# Antibody VH and VL variants against a PTS EIIB type-2 domain

## The surface under the antibody

The antibody covers one end of the target, a PTS EIIB type-2 domain-containing protein from Bacillota. EIIB domains relay phosphate during bacterial sugar uptake. The covered surface combines a helix, which offers K81, E82, Q85, K86, I87, L88 and F89, with neighboring loop residues M1, H29, M30, K31, D32, D49 and Q91. F89 is a broad aromatic patch, while the lysines and E82 add charge around it.

Target: MKIACVCAMGLGSSLILRMTVETALKQLHMKDVEVEVVDTSTARGSQADIIVSSHSFCEQLSDMGVAMIEVVNYTDANYIKEQLQKILFAQ

Starting antibody, VH and VL: VH: QVQLQQSGAEVKKPGESLKISCKGSGYSFTSYVIGWVRQMPGKGLEWMGIIAPDVGLTRYSPSFQGQVTISADKSISTAYMQWSSLKASDTAMYYCARIELIASGGSGLQVDWVFDIWGQGTMVTVSS VL: DIQMTQSPSTLSASVGDRVTITCRASQSIDISVAWYQQKPGKAPKLLIYQASTLQSGVPSRFSGSESGTEFTLTISSLQPDDFATYYCQQTTNHPLTFGQGTKLEIK

Modelled complex:
Amino acid sequence: MKIACVCAMGLGSSLILRMTVETALKQLHMKDVEVEVVDTSTARGSQADIIVSSHSFCEQLSDMGVAMIEVVNYTDANYIKEQLQKILFAQ
Amino acid sequence: QVQLQQSGAEVKKPGESLKISCKGSGYSFTSYVIGWVRQMPGKGLEWMGIIAPDVGLTRYSPSFQGQVTISADKSISTAYMQWSSLKASDTAMYYCARIELIASGGSGLQVDWVFDIWGQGTMVTVSS
Amino acid sequence: DIQMTQSPSTLSASVGDRVTITCRASQSIDISVAWYQQKPGKAPKLLIYQASTLQSGVPSRFSGSESGTEFTLTISSLQPDDFATYYCQQTTNHPLTFGQGTKLEIK
Repeated sequence: MKIACVCAMGLGSSLILRMTVETALKQLHMKDVEVEVVDTSTARGSQADIIVSSHSFCEQLSDMGVAMIEVVNYTDANYIKEQLQKILFAQ
Repeated sequence: QVQLQQSGAEVKKPGESLKISCKGSGYSFTSYVIGWVRQMPGKGLEWMGIIAPDVGLTRYSPSFQGQVTISADKSISTAYMQWSSLKASDTAMYYCARIELIASGGSGLQVDWVFDIWGQGTMVTVSS
Repeated sequence: DIQMTQSPSTLSASVGDRVTITCRASQSIDISVAWYQQKPGKAPKLLIYQASTLQSGVPSRFSGSESGTEFTLTISSLQPDDFATYYCQQTTNHPLTFGQGTKLEIK
């Protein structure tokens, strides 16, 4: 399983979002999940199973047919944890 | 100490309702999924369904969909199974178990749903 | 639905024996198999997950392997504590399904 964090400009927000996703995965005790940070062009070429990003990037990438977690607060690990569970239960 | 403690044995008549409980302790209850498993007397294990207590989402085995209700109260770290009208064929041992999610190591959204800690079981006897 | 066909139904063995229990999936499930031990009157206990990974606290005499859709639980040197019923389970496709069980009895 691969999760791609698609971030706007700025390395600080990229690192925060990745850390938040990794925190959510740790809280779920999920093993063997790859988390990467990419831009929109790299995201389209990636083999990501889940995209985590802002509304605008999730909308921009909506044609990929990949599960999306849209975030407003990049530090909200509980929100990402909840969204991961929703995606997994839908399968 | 990680523990799932189930409510005590029940003796019921057909048509009666029942709600049994499964209380988690020694771990973060909302960090795991809870599953329910039936074992009929002298028989094997049957998966009934799962709940994510954090979000209240459930998924049922087709064999049990509409037969039971699975719920949780995360404020008291407790999951429940409920029958509105028991049948004699509901006579069984009922286990709850904690589920750990493990990515399969490949691509895709599939995970392994692994039952790592089990409750002691609740015996339900339904007889006329 | 994925069926898990477990064999044998009953196995008689002596302390110190090497025993094997097999489980066949009706379709490919990669390594998504768990093994459980259940003693009379007690809840099941997880032994192995992902076909071959030992759960913490499980003795190293327990091992698991896979070949295609066939999965094997092995006990290398049977101990008195190992007499129980064993279940395989496919862990990835809903509905989750168990094998019928193998009762391991003392000879």

Residues are numbered sequentially along each chain. All structures here are models, and each statement about binding is a prediction drawn from scoring the modeled interface, not a measurement.

In the starting model, VH supplies all the listed contacts. V33, I50, A52, L57 and W113 of VH pack on target F89. VH D54 forms a salt bridge with target K81, and VH R59 hydrogen-bonds to the target backbone at Q91. The long CDR-H3 lies along the loops, where VH E100 pairs with target K31 and VH L109 packs among target D49, I50, I87 and Q91.

## CDR-H1 and CDR-H2 over F89

Step 1 combines two VH mutations, V33I in CDR-H1 and A103G in CDR-H3. The pair comes out far behind the template in the prediction, so the starting design stays. Before the change, VH V33 packs on target F89, and VH A103 shares a backbone-to-backbone hydrogen bond with target K31 and packs on target D32. The variant gives no reliable placement for either new residue, so the contacts cannot explain the loss or divide it between the mutations.

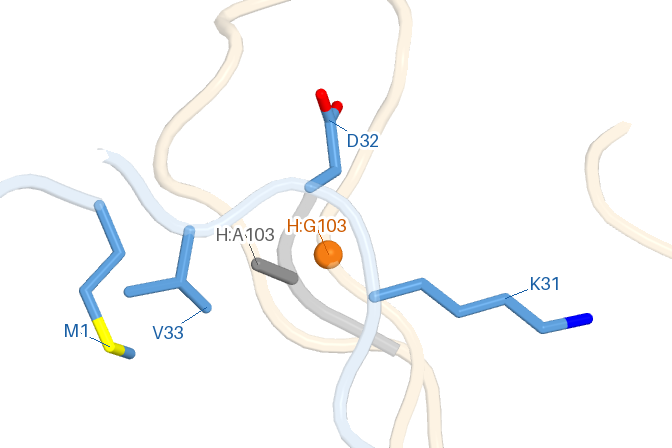
Close-up of VH A103G laid onto the earlier design's pose, with target M1, K31, D32 and V33; the old side chain is gray, the new one orange and the target residues blue. Throughout, dashed lines are the polar contacts of just the one model drawn; only those that persist from model to model count as bonds in the text.

Step 2 tests V33I/A52S in VH with N93Y in CDR-L3 of VL. This set is predicted to be advantageous, and all three mutations enter the template. VH I33 keeps the packing on target F89. VH S52 also stays against F89 and adds a hydrogen bond to target Q85, which the alanine side chain could not make. VL Y93, like N93, has no steady target contact. The new polar contact may contribute to the gain, but the step does not separate the mutations.

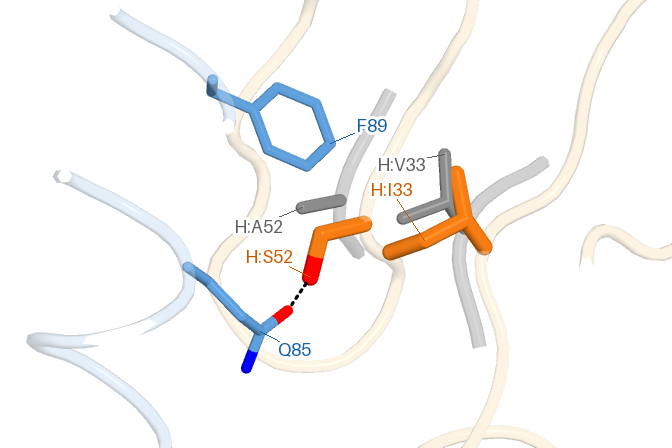
Close-up of VH A52S/V33I with target Q85 and F89.

## The rim of CDR-H2 and the CDR-H3 loop

Step 3 changes VH at T58 in CDR-H2 and at A103 and W113 in CDR-H3, as T58I/A103E/W113L. The prediction puts it far behind, and the template is kept. The binder now sits in a different pose. VH T58 had only a marginal contact with target F89, and I58 has none that is steady. E103 loses the backbone hydrogen bond to target K31 and the packing on target M1. W113 had packed on target L88 and F89, whereas L113 packs on target L11 and L15. Losing the large aromatic side chain may help to unseat the binder, though the mutations are not separated.

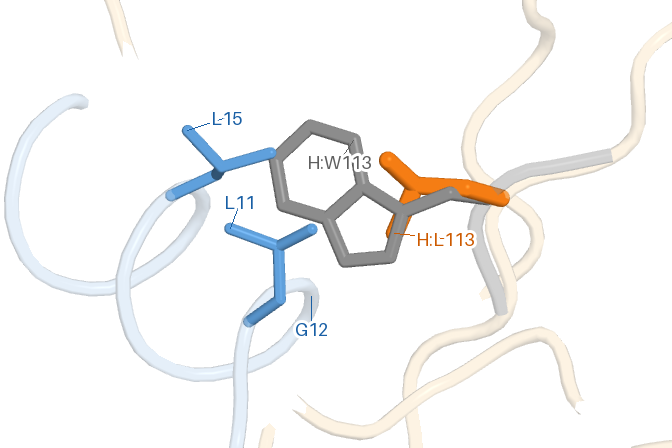
Close-up of VH W113L, the old binder laid onto the new pose, with target L11, G12 and L15.

Step 4 introduces T58F/R59S in CDR-H2 and G106L in CDR-H3, all in VH. Together they are predicted to be severely damaging, and the template does not change. F58 touches target F89 as lightly as T58 did. R59 had used its side chain to hydrogen-bond to the target backbone at F89 and Q91, but S59 only grazes F89. L106 loses the backbone hydrogen bond that G106 shared with target M1, and VH L109 stops packing on target Q91. The shorter serine probably cannot replace arginine's reach, but the step does not isolate that effect.

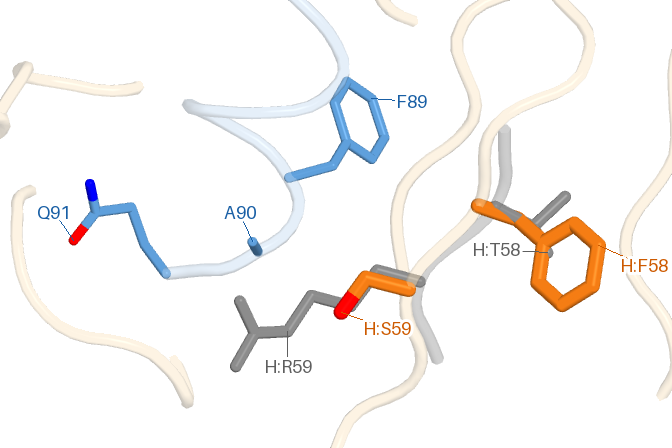
Close-up of VH R59S/T58F with target F89, A90 and Q91.

## The helix edge and H29

Step 5 is a single VH mutation in CDR-H2, V55K. It falls far behind the template in the prediction and is not carried forward. V55 packs on target E82 and Q85. K55 keeps the E82 packing and gains a salt bridge with that residue, which on its own would look favorable. However, neighboring VH D54 loses its hydrogen bond to target Q85 and lies close to E82, a like charge. That disturbance may offset the new salt bridge, but the contacts do not fully explain so large a drop.

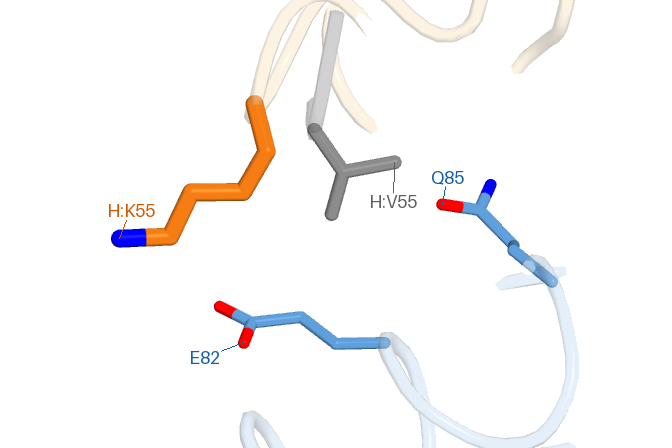
Close-up of VH V55K with target E82 and Q85.

Step 6 replaces a CDR-H1 tyrosine of VH with proline, Y32P. It comes out ahead in the prediction and becomes part of the template. Y32 had packed on target H29 and hydrogen-bonded to it, whereas P32 makes only a marginal contact there. VH R98, in CDR-H3, now packs on H29 and hydrogen-bonds to it instead. VH S31 loses its hydrogen bond to the target backbone at Q27, and VH V55 shifts its packing from target Q85 to K86. The smaller proline may leave room for R98 to take over at H29.

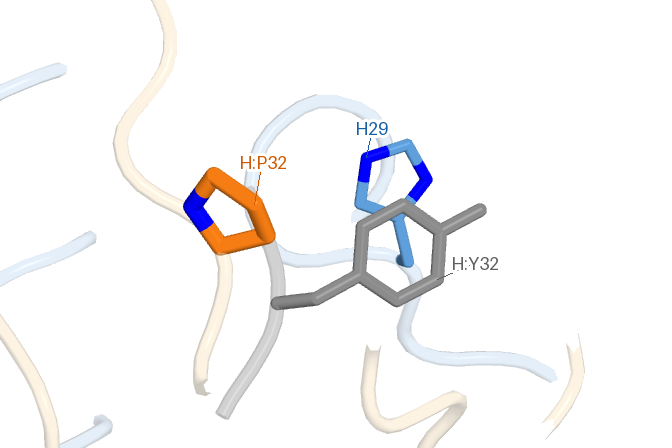
Close-up of VH Y32P with target H29.

Step 7 pairs P32Y in CDR-H1 with A103G in CDR-H3, both in VH. The double mutant is predicted to be highly damaging, and the template keeps P32 and A103. Y32 regains its packing and hydrogen bond at target H29, and VH S31 again reaches the target backbone at Q27. In exchange, VH R98 loses H29. G103 retains the backbone hydrogen bond to target K31 but not A103's packing on target V33. The result is consistent with R98 suiting H29 better than tyrosine does, but G103 may share the blame.

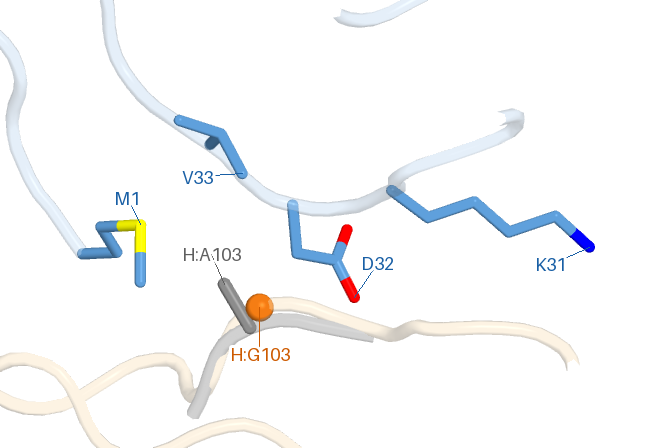
Close-up of VH A103G with target M1, K31, D32 and V33.

## Polar anchors in CDR-H2

Step 8 alters one VH residue in CDR-H2, R59M. The mutation lands far behind in the prediction, leaving the template as it was. R59's side chain hydrogen-bonds to the target backbone at F89. The model finds no dependable placement for M59, so its new contacts cannot be read. Methionine's nonpolar side chain cannot supply arginine's hydrogen bonds, which is a likely part of the loss.

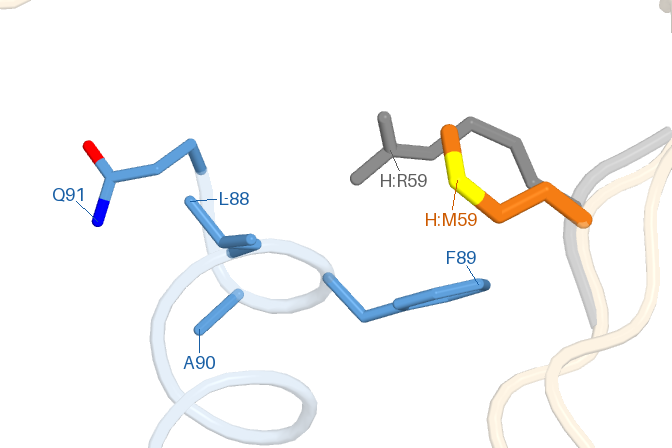
Close-up of VH R59M laid onto the earlier design's pose, with target L88, F89, A90 and Q91.

Step 9 makes the conservative VH mutation D54E in CDR-H2. Despite the unchanged charge, it is predicted to be strongly damaging, and D54 remains in the template. D54 forms a salt bridge with target K81 and both hydrogen-bonds to and packs on target Q85. E54 has none of these contacts and instead sits near target E82, which is also negative. The longer side chain probably places its charge poorly here.

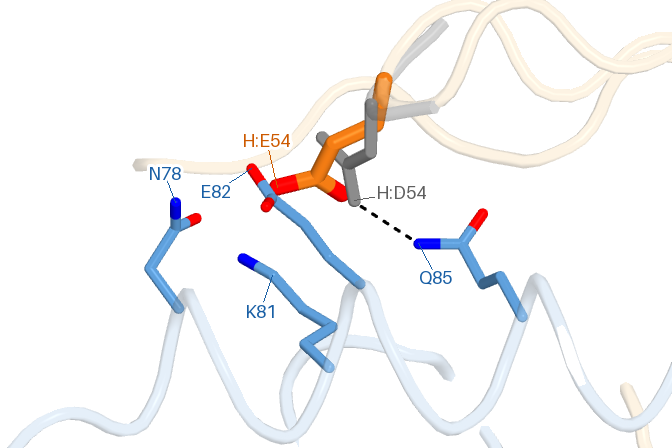
Close-up of VH D54E with target N78, K81, E82 and Q85.

## CDR-H3 along the loops

Step 10 puts a tyrosine in each of two VH loops, S52Y in CDR-H2 and G108Y in CDR-H3. The combination trails the template by a wide margin in the prediction and is dropped. S52 packs on target F89 and hydrogen-bonds to target Q85, while G108 offers its backbone to target D49. Neither tyrosine has a trustworthy modeled position. Both replacements are much larger, so crowding is a reasonable suspicion, but not one that can be assigned to either site.

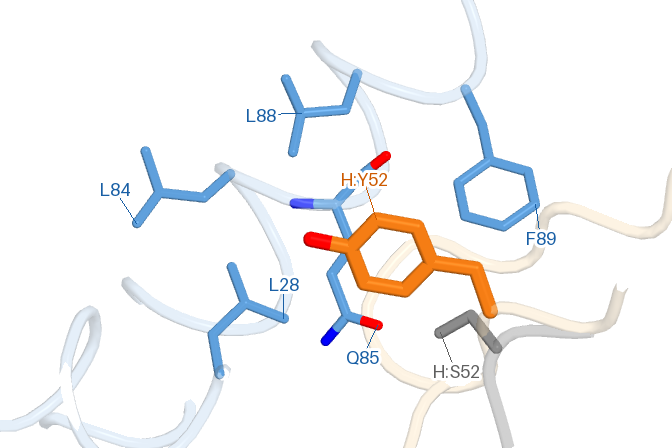
Close-up of VH S52Y laid onto the earlier design's pose, with target L28, L84, Q85, L88 and F89.

Step 11 examines A103K/G108Y, both in CDR-H3 of VH. It too is predicted to be severely damaging, and the template holds. K103 keeps the backbone hydrogen bond to target K31 and trades packing on target V33 for packing on target M1 and D32. Y108 packs on target D49 and V66, and its side chain hydrogen-bonds to the target backbone at D49 and A67. These contacts look richer than the template's, so they do not explain the loss. The added bulk may carry a cost that they do not show.

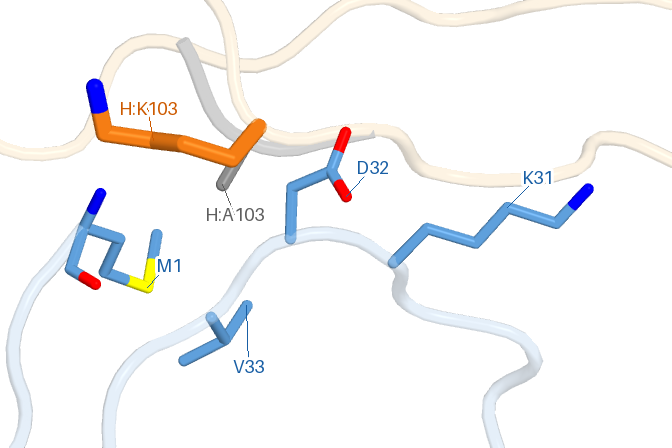
Close-up of VH A103K with target M1, K31, D32 and V33.

Step 12 joins T58V in CDR-H2 to G108A in CDR-H3, again in VH. The pair is predicted to be tolerated, level with the template, and is not adopted. V58 keeps the same faint contact with target F89. A108 packs on target D49 but loses the backbone hydrogen bond that G108 made there. Both substitutions are small, which may be why the interface absorbs them.

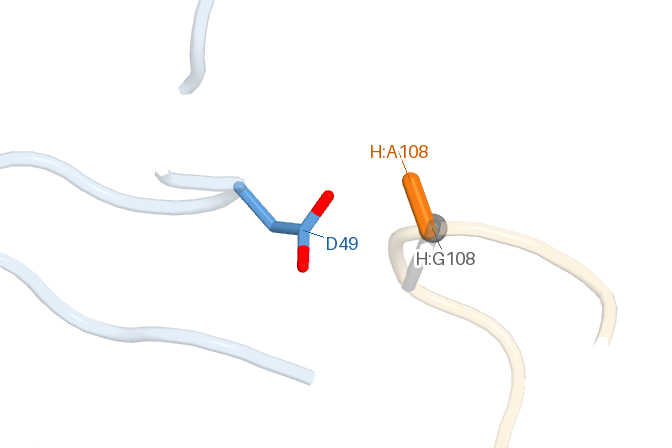
Close-up of VH G108A with target D49.

Step 13 removes a charge from CDR-H3 of VH with E100L. This mutation is also predicted to be tolerated, with no clear shift either way, and E100 stays in the template. E100 packs on target H29 and K31 and forms a salt bridge with K31. L100 preserves the packing but cannot form the salt bridge. VH D116 gains a hydrogen bond to H29, which may help to balance that loss.

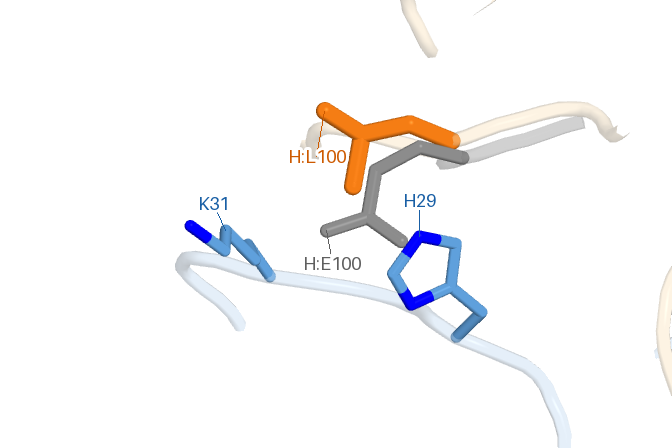
Close-up of VH E100L with target H29 and K31.

Step 14 brings together L101Y/A103L/L109Y, all in CDR-H3 of VH. The prediction places the triple mutant far behind, so the template is retained. Y101 still packs on target L28 and M30 and adds Q85 and L88, but loses L101's backbone hydrogen bonds with target H29 and K31. L103 loses the backbone bond to K31 while packing on target M1, M30 and V33. Y109 gives up target I50, although it gains M1 and a backbone hydrogen bond to Q91. Extra packing may not repay the lost backbone pairing, and no single mutation can be held responsible.

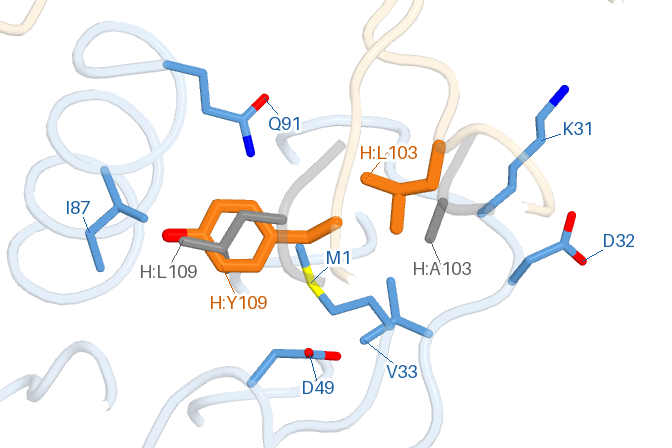
Close-up of VH L109Y/A103L with target M1, K31, D32, V33, D49, I87 and Q91.

Step 15 resizes two hydrophobic residues in CDR-H3 of VH, L109V/V111L. In the prediction this exchange is heavily damaging, and neither mutation is kept. L109 packs on target D49, I50, I87 and Q91, whereas V109 only brushes D49 and Q91. L111 retains V111's contact with target L88 and adds M1 and M30. Elsewhere, VH W113 loses target F89 and VH L101 loses L28. Valine is probably too small to fill the space used by L109, though the effect of L111 is not separated.

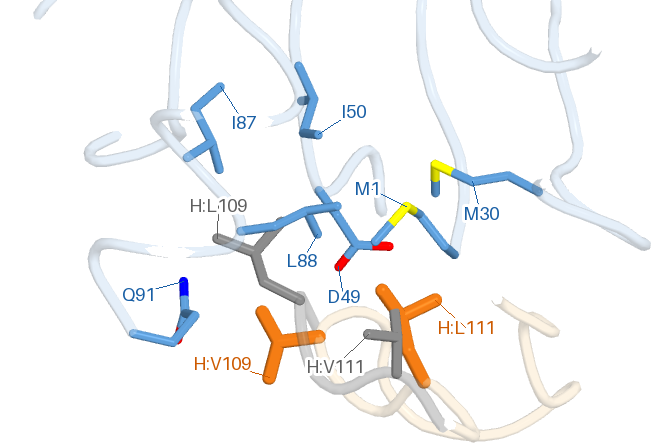
Close-up of VH L109V/V111L with target M1, M30, D49, I50, I87, L88 and Q91.

## Charge, bulk and flexibility

Step 16 combines D54V/L57F in CDR-H2 with G106R in CDR-H3, all in VH. The set is predicted to be strongly damaging, and the template is unchanged. D54 holds target K81 and Q85, L57 packs on target K86 and F89, and G106 lies only lightly against target M1. None of the replacements has a confident modeled position. Valine cannot form D54's salt bridge, a likely cost, but the shares of F57 and R106 remain unknown.

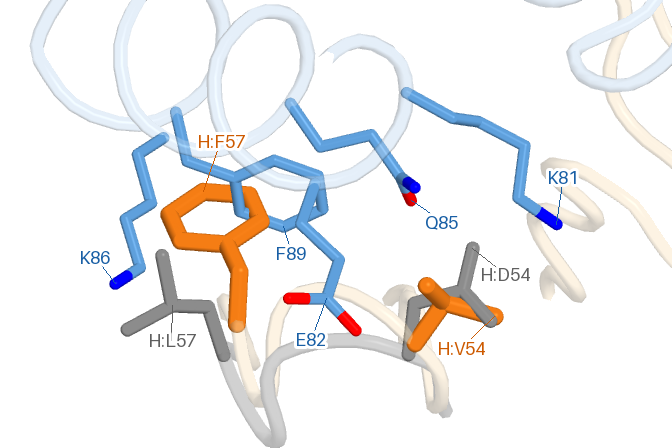
Close-up of VH D54V/L57F laid onto the earlier design's pose, with target K81, E82, Q85, K86 and F89.

Step 17 tests A103K in CDR-H3 of VH on its own. It comes out far behind the template in the prediction, and A103 is kept. K103 packs on target M1 and D32, but the backbone hydrogen bond to target K31 disappears, as does packing on target V33. VH R98 also loses its contacts with target H29, and VH E100 no longer packs on K31. The larger side chain probably disturbs the loop around it.

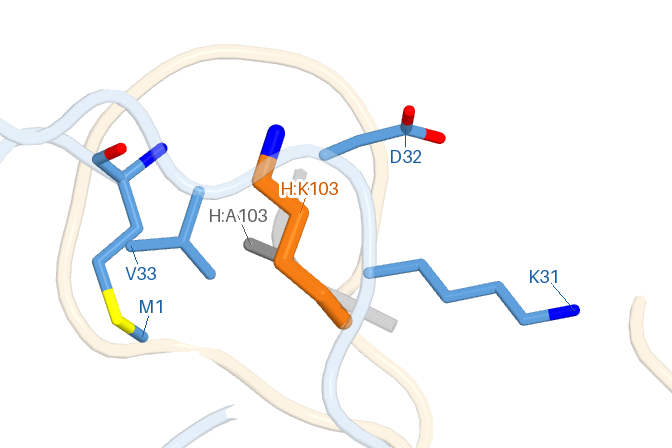
Close-up of VH A103K with target M1, K31, D32 and V33.

Step 18 pairs A103G in CDR-H3 of VH with Y49S in the VL framework. The pair is predicted to be advantageous, and both mutations join the template. G103 has backbone hydrogen bonds with target M1 as well as K31, though A103's packing on target V33 is gone. VH R59 gains a hydrogen bond to the target backbone at L88, VH I102 packs on K31, and VH D116 hydrogen-bonds to H29. VL Y49 had made only a slight contact with K31, and S49 makes none that is steady. Glycine's small size may let the loop sit closer, but the contribution of Y49S is untested.

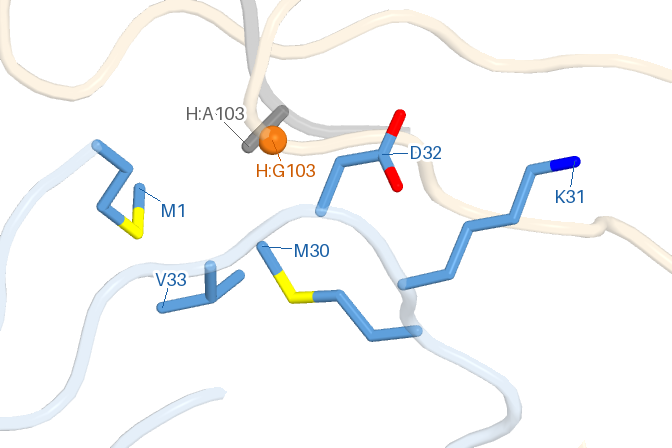
Close-up of VH A103G with target M1, M30, K31, D32 and V33.

## The complete interface

The design from step 18 is the overall best, and it is predicted to be far ahead of the starting antibody. It carries Y32P/V33I/A52S/A103G in VH and Y49S/N93Y in VL.

Final antibody, VH and VL: VH: QVQLQQSGAEVKKPGESLKISCKGSGYSFTSPIIGWVRQMPGKGLEWMGIISPDVGLTRYSPSFQGQVTISADKSISTAYMQWSSLKASDTAMYYCARIELIGSGGSGLQVDWVFDIWGQGTMVTVSS VL: DIQMTQSPSTLSASVGDRVTITCRASQSIDISVAWYQQKPGKAPKLLISQASTLQSGVPSRFSGSESGTEFTLTISSLQPDDFATYYCQQTTYHPLTFGQGTKLEIK

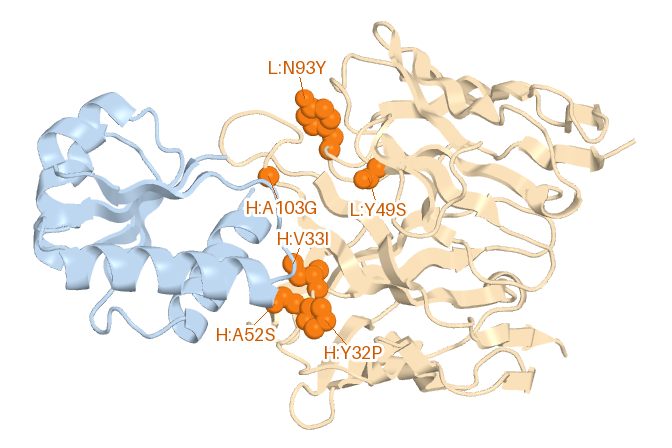
The whole final complex, with the target in pale blue, the binder in pale orange and the side chains that differ from the start as orange spheres.

## What this target wants from a binder

The predictions favor a hydrophobic cover over target F89. In the final model, VH I33, I50, L57 and W113 provide it, and S52 adds a hydrogen bond to target Q85. W113L and L57F appear only in losing combinations, so keeping W113 and L57 is prudent rather than proven.

Around that patch, the polar contacts appear exacting. An aspartate at VH 54 suits target K81 and Q85, and even glutamate is predicted to be damaging. VH R59 is best left as arginine to hold the target backbone near F89, since methionine alone is enough to cause a large predicted loss. At VH 55, valine is favored over lysine, even though lysine can pair with target E82.

Along the loops, VH 103 should stay small. Lysine is damaging by itself, and glutamate and leucine occur only in sets that lose. Glycine depends on its setting: it falls behind in both sets with tyrosine at VH 32, and comes out ahead with P32 and VL Y49S. At VH 32, proline is favored over tyrosine, with VH R98 serving target H29. VH L101 and L109 appear to want their leucines, for the backbone pairing of the first and the packing of the second, although their replacements were tested only in company.

Other sites look more forgiving. VH E100 can become leucine with little predicted change, and T58V/G108A is tolerated as a pair. Tyrosine at VH 108 is a poor bet, having appeared only in losing sets. The light chain mutations make no steady target contact, so their value remains open. Overall, the predictions favor keeping the F89 cover and the D54 and R59 anchors, and avoiding bulk where CDR-H3 runs close to the target's loops.